# Mutating a minibinder against a DUF126 domain-containing protein

The target is a DUF126 domain-containing protein from Pseudomonadota.

Target sequence: MQSPTLSLTGGRGMGAPVRGPALVSGQGFGFRYDLDSTTGVISNRDHDLYGEELAGRVLVFTKPKGGMAASWALASLRDRGIAPLAIVFREASPIFAQGALFSGLPIMHMLEGDPCALIRTGDDVALYPTEGRIDIFR

Starting binder: SLDDIAEKVQNGKYSEKTKKIAKEYLKIMKERNPDYEEKFNKIMEKYKDSGEEGEDEADEELNKVYKELPSDTFDVIDEVLQKQ

Modelled complex:
Amino acid sequence: MQSPTLSLTGGRGMGAPVRGPALVSGQGFGFRYDLDSTTGVISNRDHDLYGEELAGRVLVFTKPKGGMAASWALASLRDRGIAPLAIVFREASPIFAQGALFSGLPIMHMLEGDPCALIRTGDDVALYPTEGRIDIFR
Amino acid sequence: SLDDIAEKVQNGKYSEKTKKIAKEYLKIMKERNPDYEEKFNKIMEKYKDSGEEGEDEADEELNKVYKELPSDTFDVIDEVLQKQ
């Protein structure tokens, strides 16, 4: 059994544990603004992850953009089988968290370290949202 | 409205566990945060015809209302999930 290379602790979150490859940005994320919900691809040309697919990934962003649309966008992605595994923010908003709860999307935020700086795209990450912990395997 | 969102969750393709969690969350939020539903609905009505440009402002106002609620949203979420 591999020990994690690094762990982030002290966070808050909701949802079941998940594990998968990370997709990391130094920018915010909005389901309505940045994503083509039909394809699951980041469609905003000004986003540093433009062209990336969300399916099966643990997303890491600085903050949510918007919030109310999250529940509908995630439902569409799940119906198509292309939903992300979870989202990690530096700090989530109450409205986004409500949307994530309604859609069953695991989220985490307020980790003691900066997830956007400490996690790299492609890292194997295990999220324990109710424990407030992320294990990173490199 | 919140009732519209709750109805869509119940009719959507979500697990029965997710539907139960969403109903319990809304119940507790309504019980512990008087007037929160009315404040939510007023903001949604205020911006319903504003298109995409008004969505950012609506989300900002909603987040401000939620941060001022007597019971913290994330604490309610934690409580609901512990019951599962």
């Amino acid at each position: 059994m591999q020990s994690p290379t690094l762990s982030l602790t002290g966070g808050r979150g909701m949802g079941a544990p998940v594990r998968g490859p990370a997709l990391v940005s130094g920018q915010g994320f909005g389901f309505r603004y940045d994503l083509d919900s039909t394809t699951g691809v980041i469609s905003n040309r000004d986003h540093d992850l433009y062209g990336e697919e969300l399916a099966g990934r643990v997303l890491v962003f600085t903050k949510p953009k918007g919030g109310m649309a999250a529940s509908w966008a995630l439902a569409s992605l799940r119906d198509r089988g292309i939903a992300p595994l979870a989202i990690v923010f530096r700090e989530a908003s109450p409205i986004f968290a409500q949307g994530a709860l309604f859609s069953g999307l695991p989220i985490m935020h307020m980790l003691e370290g900066d997830p956007c700086a400490l996690i790299r795209t492609g890292d194997d990450v295990a999220l324990y949202p109710t424990e407030g912990r992320i294990d990173i395997f490199r | 409205s919140l009732d519209d969102i709750a109805e869509k969750v119940q009719n959507g393709k979500y697990s029965e566990k997710t539907k139960k969690i969403a109903k319990e969350y809304l119940k507790i939020m309504k019980e512990r945060n008087p007037d929160y539903e009315e404040k939510f609905n007023k903001i949604m009505e205020k911006y319903k015809d504003s298109g995409e440009e008004g969505e950012d402002e609506a989300d900002e106002e909603l987040n401000k209302v939620y941060k001022e609620l007597p019971s913290d949203t994330f604490d309610v979420i934690d409580e609901v999930l512990q019951k599962q």

All structures and binding changes here are computed by a model, not measured.

1. What does V9I+D59Y+N63P do to the binder? It is predicted to bind far worse, with no reliable placement on the target. V9 lay against the target's F102, while D59 and N63 hydrogen-bonded to the target backbone at G67 and I95. Proline probably removes the latter bond and strains the helix. The starting binder remains the working design.

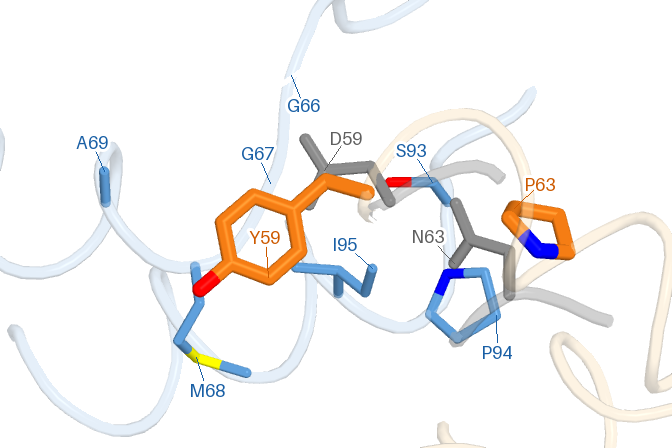
D59Y+N63P near the target's G66, G67, P94 and I95, with old side chains gray, new ones orange and target residues blue. These views use one predicted model apiece and draw its polar contacts as dashes; only those that persist from model to model count as bonds in the text.

2. How does L26W+E55D+I77R fare? Predicted affinity is lower. W26 still meets the target's F102, but the shorter D55 loses the salt bridge to the target's R32. R77 hydrogen-bonds to the target backbone at G13 and gives up isoleucine's packing on A97 and L101, a nonpolar patch likely to suit a charge poorly.

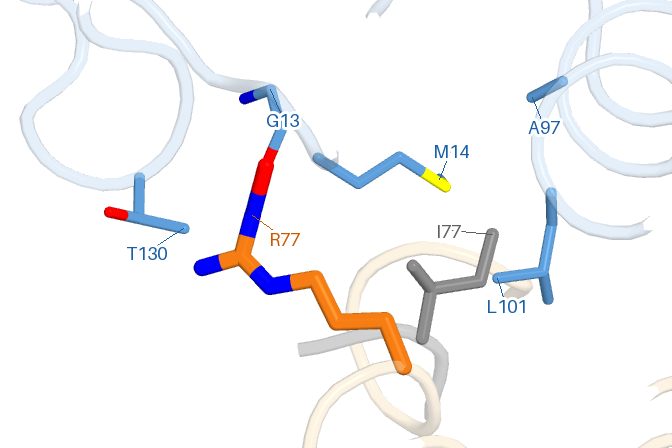
I77R beside the target's G13, M14, A97 and L101.

3. What comes of K8Y+I21F+D59R+F74L? The set is predicted to impair binding severely, and the model cannot settle on a complex. All four original residues touched the target, with F74 spanning its A92, P94, A97 and H109. Leucine may cover that surface less well, but no single mutation can be blamed.

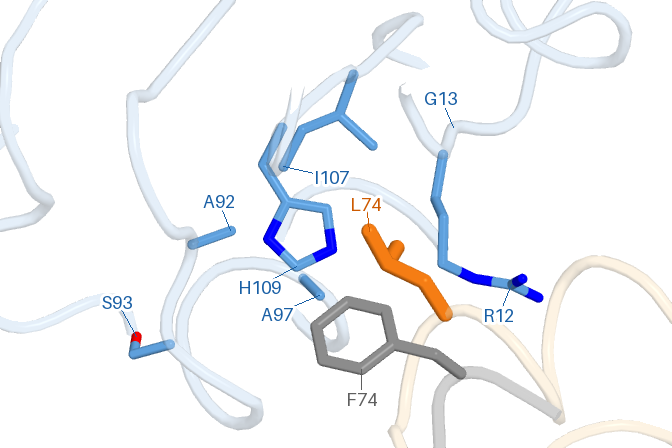
F74L among the target's A92, A97, I107 and H109.

4. What is the effect of K8R+S71D? The pair is predicted to be deleterious. Arginine rests on the target's W72 as lysine did, and binder position 71 makes no lasting contact in either form. The contacts leave the drop unexplained.

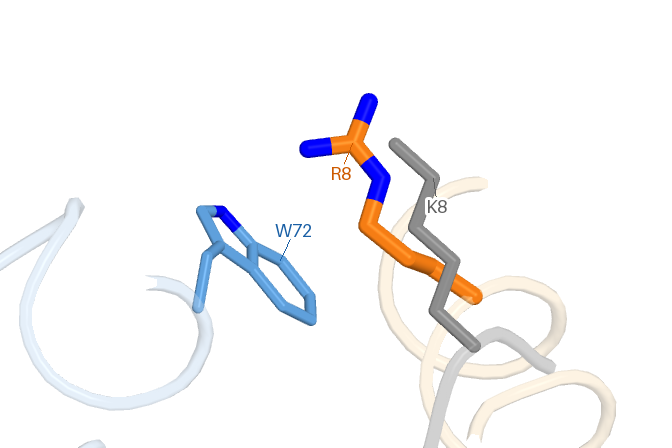
K8R next to the target's W72.

5. What happens with L2F+V9E+D78V? By the model, the binder is much less likely to bind, and it finds no convincing pose. L2 lay away from the interface. V9E puts a charge where valine met the target's F102, and D78V removes the acid that paired with the target's R12. Either could be costly.

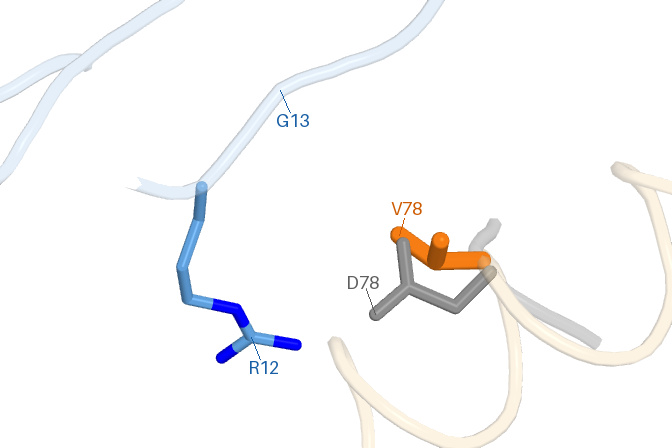
D78V near the target's R12 and G13, with the variant overlaid on the earlier pose.

6. Where does I21K+N63F+I77L lead? Predicted affinity is far lower, with no dependable structure for the complex. Both isoleucines touched the target's L101, an unpromising neighbor for lysine's charge. Phenylalanine also lacks the amide with which N63 could bond to the target backbone.

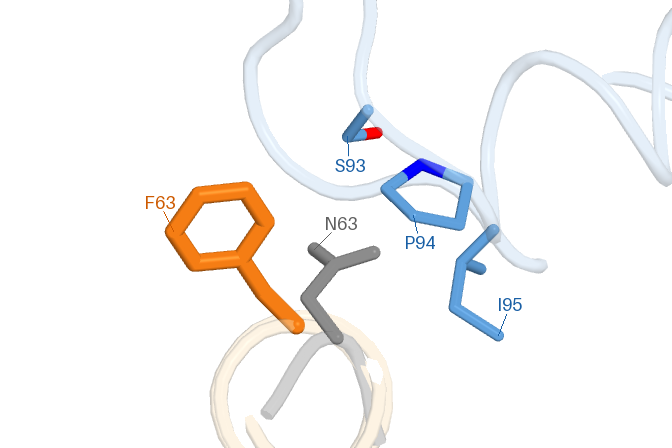
N63F by the target's S93, P94 and I95, with the variant overlaid on the earlier pose.

7. How does K8R+T73V compare? It is predicted to bind better and becomes the working design. R8 stays on the target's W72, and V73 on the target's P94, whose nonpolar ring may prefer a methyl to threonine's hydroxyl. The binder's V9 now reaches W72 and its Y36 bonds to the target's Q98, though a salt bridge to the target's R12 goes. K8R also appeared in step 4, so it does not guarantee a gain.

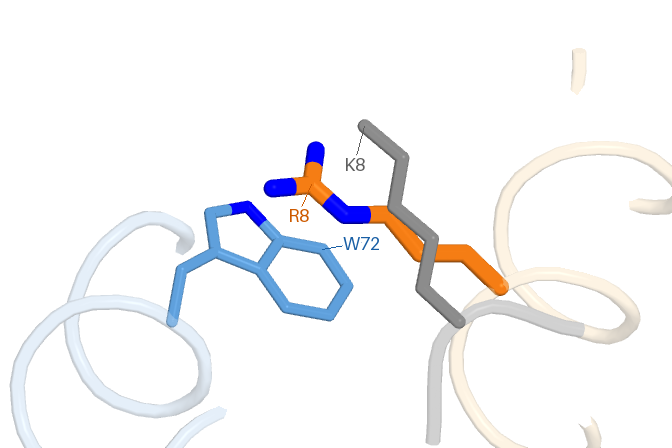
K8R against the target's W72.

8. What does T18N+E57L+K67E+P70Y bring? It is predicted to improve binding, and all four mutations are kept. T18 only leaned on the target's S103, whereas N18 hydrogen-bonds to that residue's backbone and packs against F102. Nearby, the binder's Y14 gains a bond to the target's S71. E67 loosens from the target's P94, and positions 57 and 70 make no steady contact. N18 is a plausible contributor, but is not tested alone.

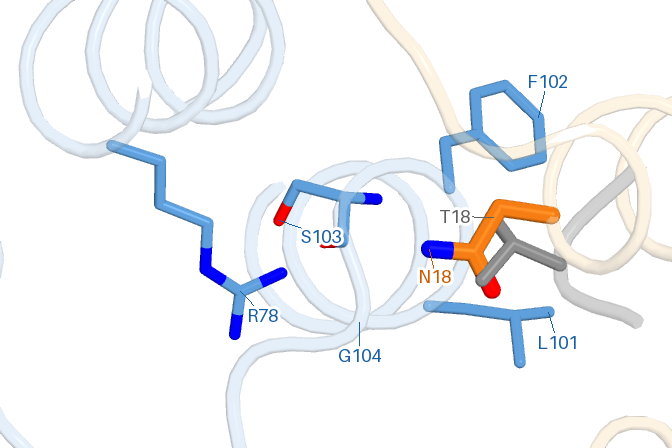
T18N beside the target's L101, F102, S103 and G104.

9. What follows from Y14I+L26V+F74Y? The variant is predicted to bind much worse. Y14 bonded to the target's S71 and packed against A75, F102 and S103, while isoleucine merely grazes F102. V26 stays on F102. Y74 gains hydrogen bonds to the target backbone at A92 and S93 but leaves G13, M14 and I107. Losing Y14's combination of ring and hydroxyl seems the likeliest cost.

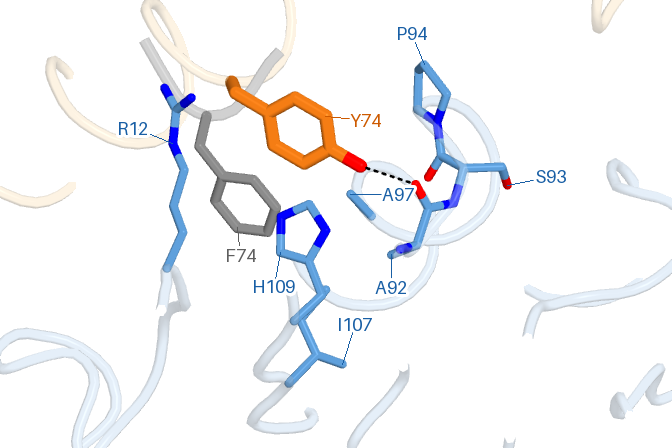
F74Y among the target's A92, S93, A97 and H109.

10. How does the model judge L26F+E52D+L62F? It finds the binder far less likely to bind. F26 retains the target's F102, and F62 adds the target's M68 to I95. D52 loses the hold that glutamate had on the target's R32. The larger rings may crowd the fold, but the contacts hardly explain so large a fall.

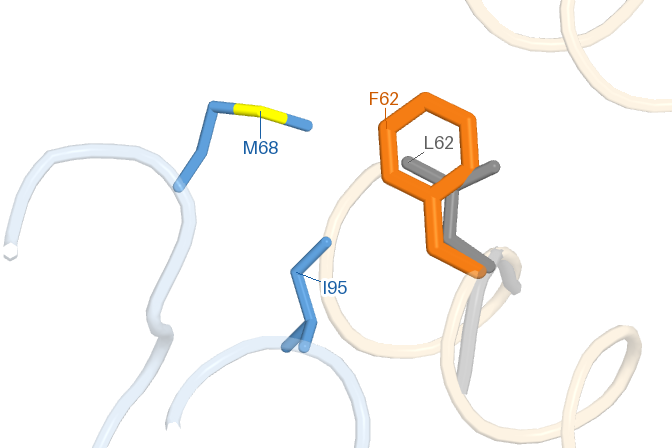
L62F near the target's M68 and I95.

11. What about R8K+N18S+F74D+D75L? These are predicted to be strongly deleterious, and no pose is trustworthy. F74 sat in a largely nonpolar site including the target's M14, A97 and I107, which a small, charged aspartate probably fills badly. L75 cannot keep the salt bridge to the target's R12, and S18 may be too short to replace N18's backbone bond.

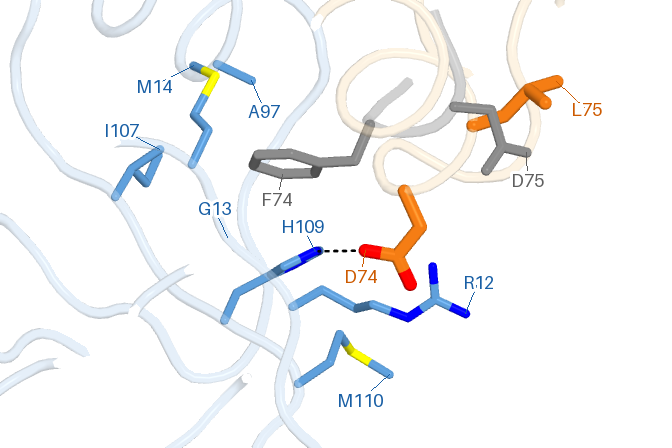
F74D+D75L near the target's R12, M14, A97 and I107.

12. What results from L62K+V73K+D78N? Predicted affinity drops sharply, and the model cannot place the binder reliably. Lysines replace the nonpolar side chains that met the target's I95 and P94, where shielding a charge from water would be expected to cost energy. Neutral N78 also cannot form a salt bridge with the target's R12.

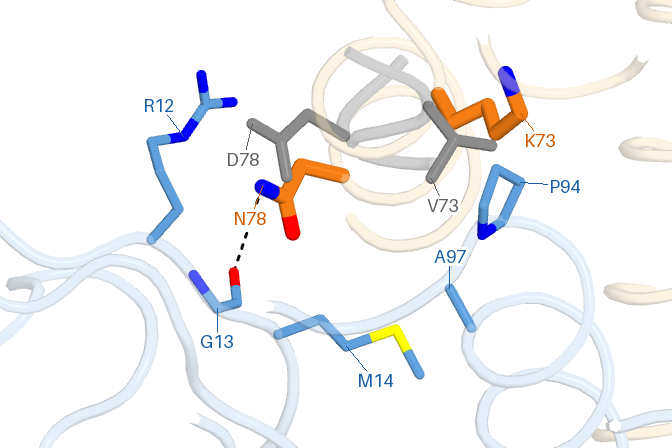
V73K+D78N near the target's R12, P94 and A97.

13. How does K13E+D59E+V73A turn out? It is predicted to impair binding. K13 paired with the target's D79, and glutamate sets like charges together there, although its backbone bonds to the target's R78. E59 loses aspartate's bonds to the target backbone at G67 and M68, and the small A73 scarcely reaches the target's P94. Each position gives something up.

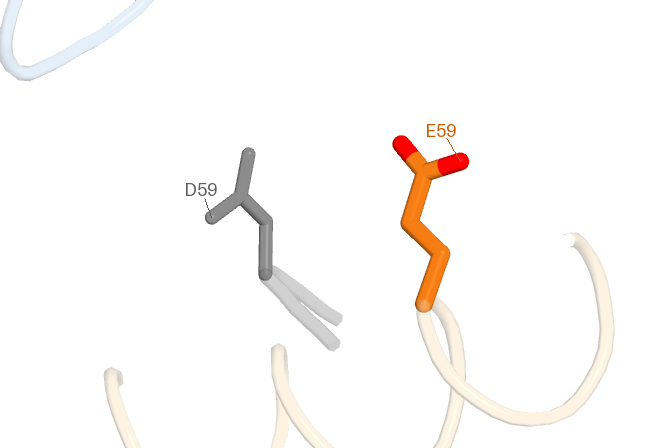
D59E, with the old binder overlaid on the new pose and no target residue close enough to draw.

14. What does I21M+D59E+D75A+L81M change? The binder is predicted to bind worse. This time E59 keeps the bonds to the target's G67 and M68, so glutamate can reach them. Both methionines leave the target's L101, with M81 moving to the target's M14, and A75 forfeits the salt bridge to the target's R12. Branched side chains may cover L101 better.

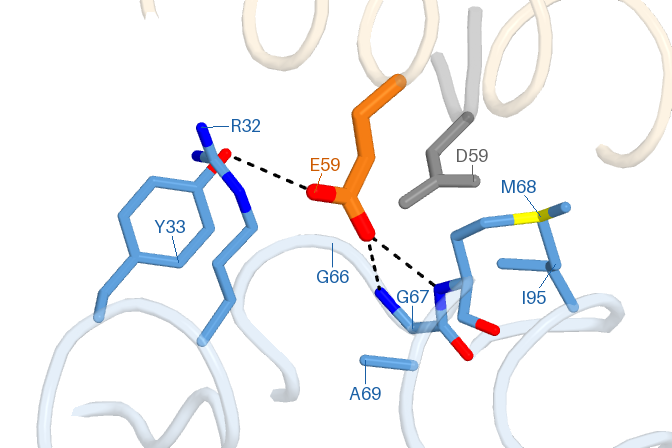
D59E by the target's R32, G66, G67 and M68.

15. What is the outcome of K13N+Y25T? Predicted affinity is much lower. Y25 hydrogen-bonded to the target's Q98 and lay across Q98, L101 and F102, but the short threonine touches only L101. N13 loses the salt bridge to the target's D79, and the binder's R8 and V9 slip off the target's W72. Both mutations remove an apparent anchor.

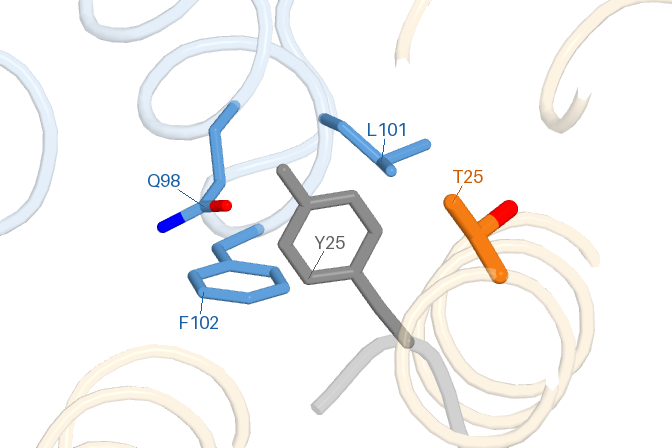
Y25T facing the target's Q98, L101 and F102.

16. How does R8K+N18T+D56E+V73P perform? It is predicted to be highly deleterious. K8 still meets the target's W72, but T18 loses the backbone bond to the target's S103. E56 abandons the target's R32 and Y33, suggesting that aspartate's length matters here. P73 touches more of the target, adding A97 and H109, yet may distort its helix.

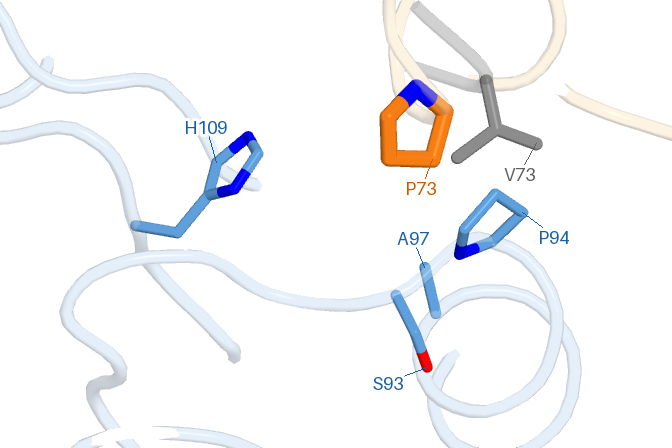
V73P near the target's P94, A97 and H109.

17. What does the model make of E37A+F40H? The binder comes out less likely to bind. Position 37 has no steady target contact before or after. F40 packed against the target's M68, and the smaller, more polar histidine does not. That loss is the likelier cause, since methionine favors nonpolar partners.

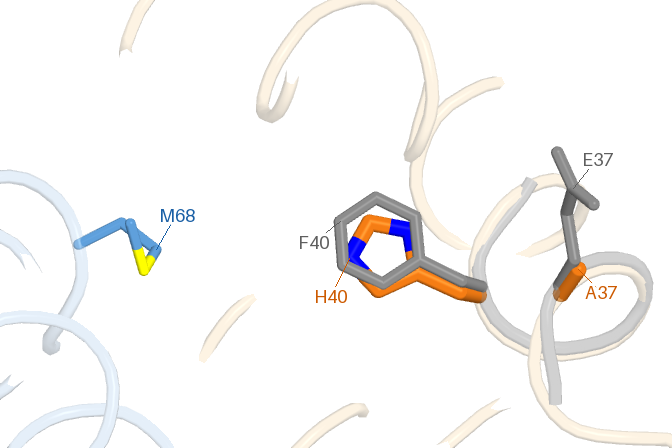
E37A+F40H, with the target's M68.

18. What happens under R8N+N18T+E52K+E55R? The variant is predicted to bind far worse. N8 leaves the target's W72, and T18 again lacks the bond to the target's S103. Two acids beside the target's R32 become bases: K52 loses contact, and R55 replaces a salt bridge with probable repulsion.

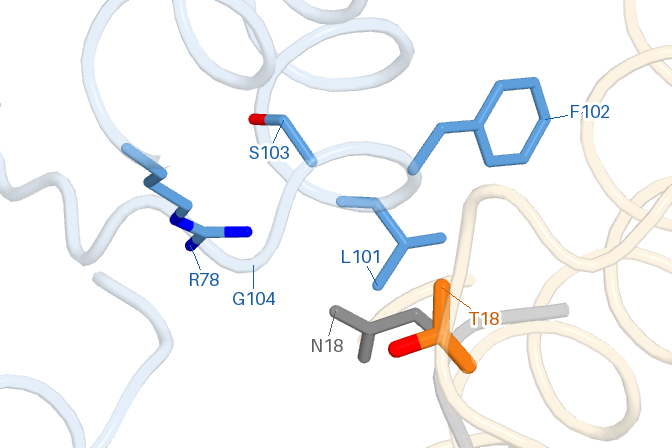
N18T beside the target's L101, F102, S103 and G104.

19. What comes of E24D+I28L+K83S? It is predicted to be beneficial and joins the working design. None of these positions holds a steady target contact, before or after. Elsewhere, the binder's I5 gains the target's M68, D59 pairs with the target's R32, and N63 bonds to the target backbone at G66, while some other contacts lapse. Any effect is presumably indirect, and the contacts do not reveal its source.

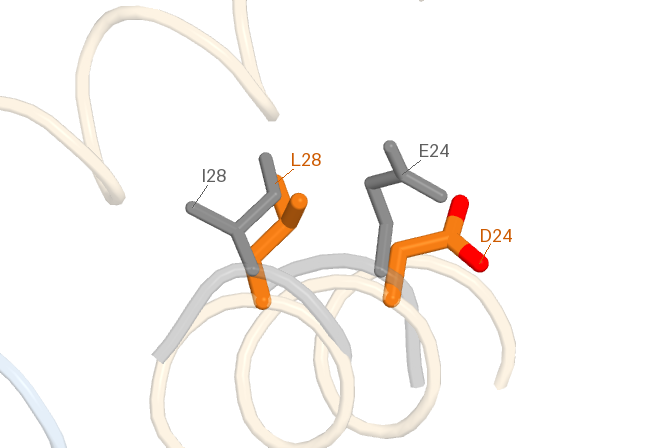
E24D+I28L, with no target residue close enough to draw.

The best design carries K8R+T18N+E24D+I28L+E57L+K67E+P70Y+T73V+K83S, from steps 7, 8 and 19. It is predicted to bind far better than the starting binder, and the model is confident in its interface.

Final binder: SLDDIAERVQNGKYSEKNKKIAKDYLKLMKERNPDYEEKFNKIMEKYKDSGEEGEDLADEELNKVYEELYSDVFDVIDEVLQSQ

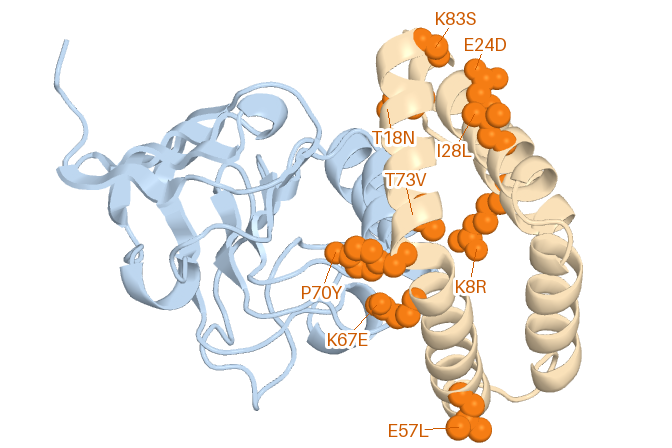
The whole final complex, with the target pale blue, the binder pale orange and side chains that differ from the start as orange spheres.

What does this target want from a binder? Mutations always came in groups, so each preference is an inference. The predictions favor nonpolar cover for the target's helix from P94 to F102, supplied by the binder's V9, I21, L26, L62, V73, F74, I77 and L81. The target's M68 appears to want a nonpolar partner such as the binder's F40, and its W72 is covered by I5, R8 and V9.

They also favor side chains that both pack and hydrogen-bond: the binder's Y14 at the target's S71, Y25 and Y66 at the target's Q98, and N18 at the target's S103 backbone. Charges should complement the target, with acids at binder positions 55, 56 and 59 facing its R32 and a lysine at 13 facing its D79. Variants that removed the binder's acids at 75 or 78, near the target's R12, were also predicted to bind worse, though those salt bridges are absent from the final pose.

The predictions disfavor charges on the nonpolar patches, like charges beside the target's R32 or D79, prolines within the binder's last helix, and smaller replacements for its Y14, Y25, F40 or F74.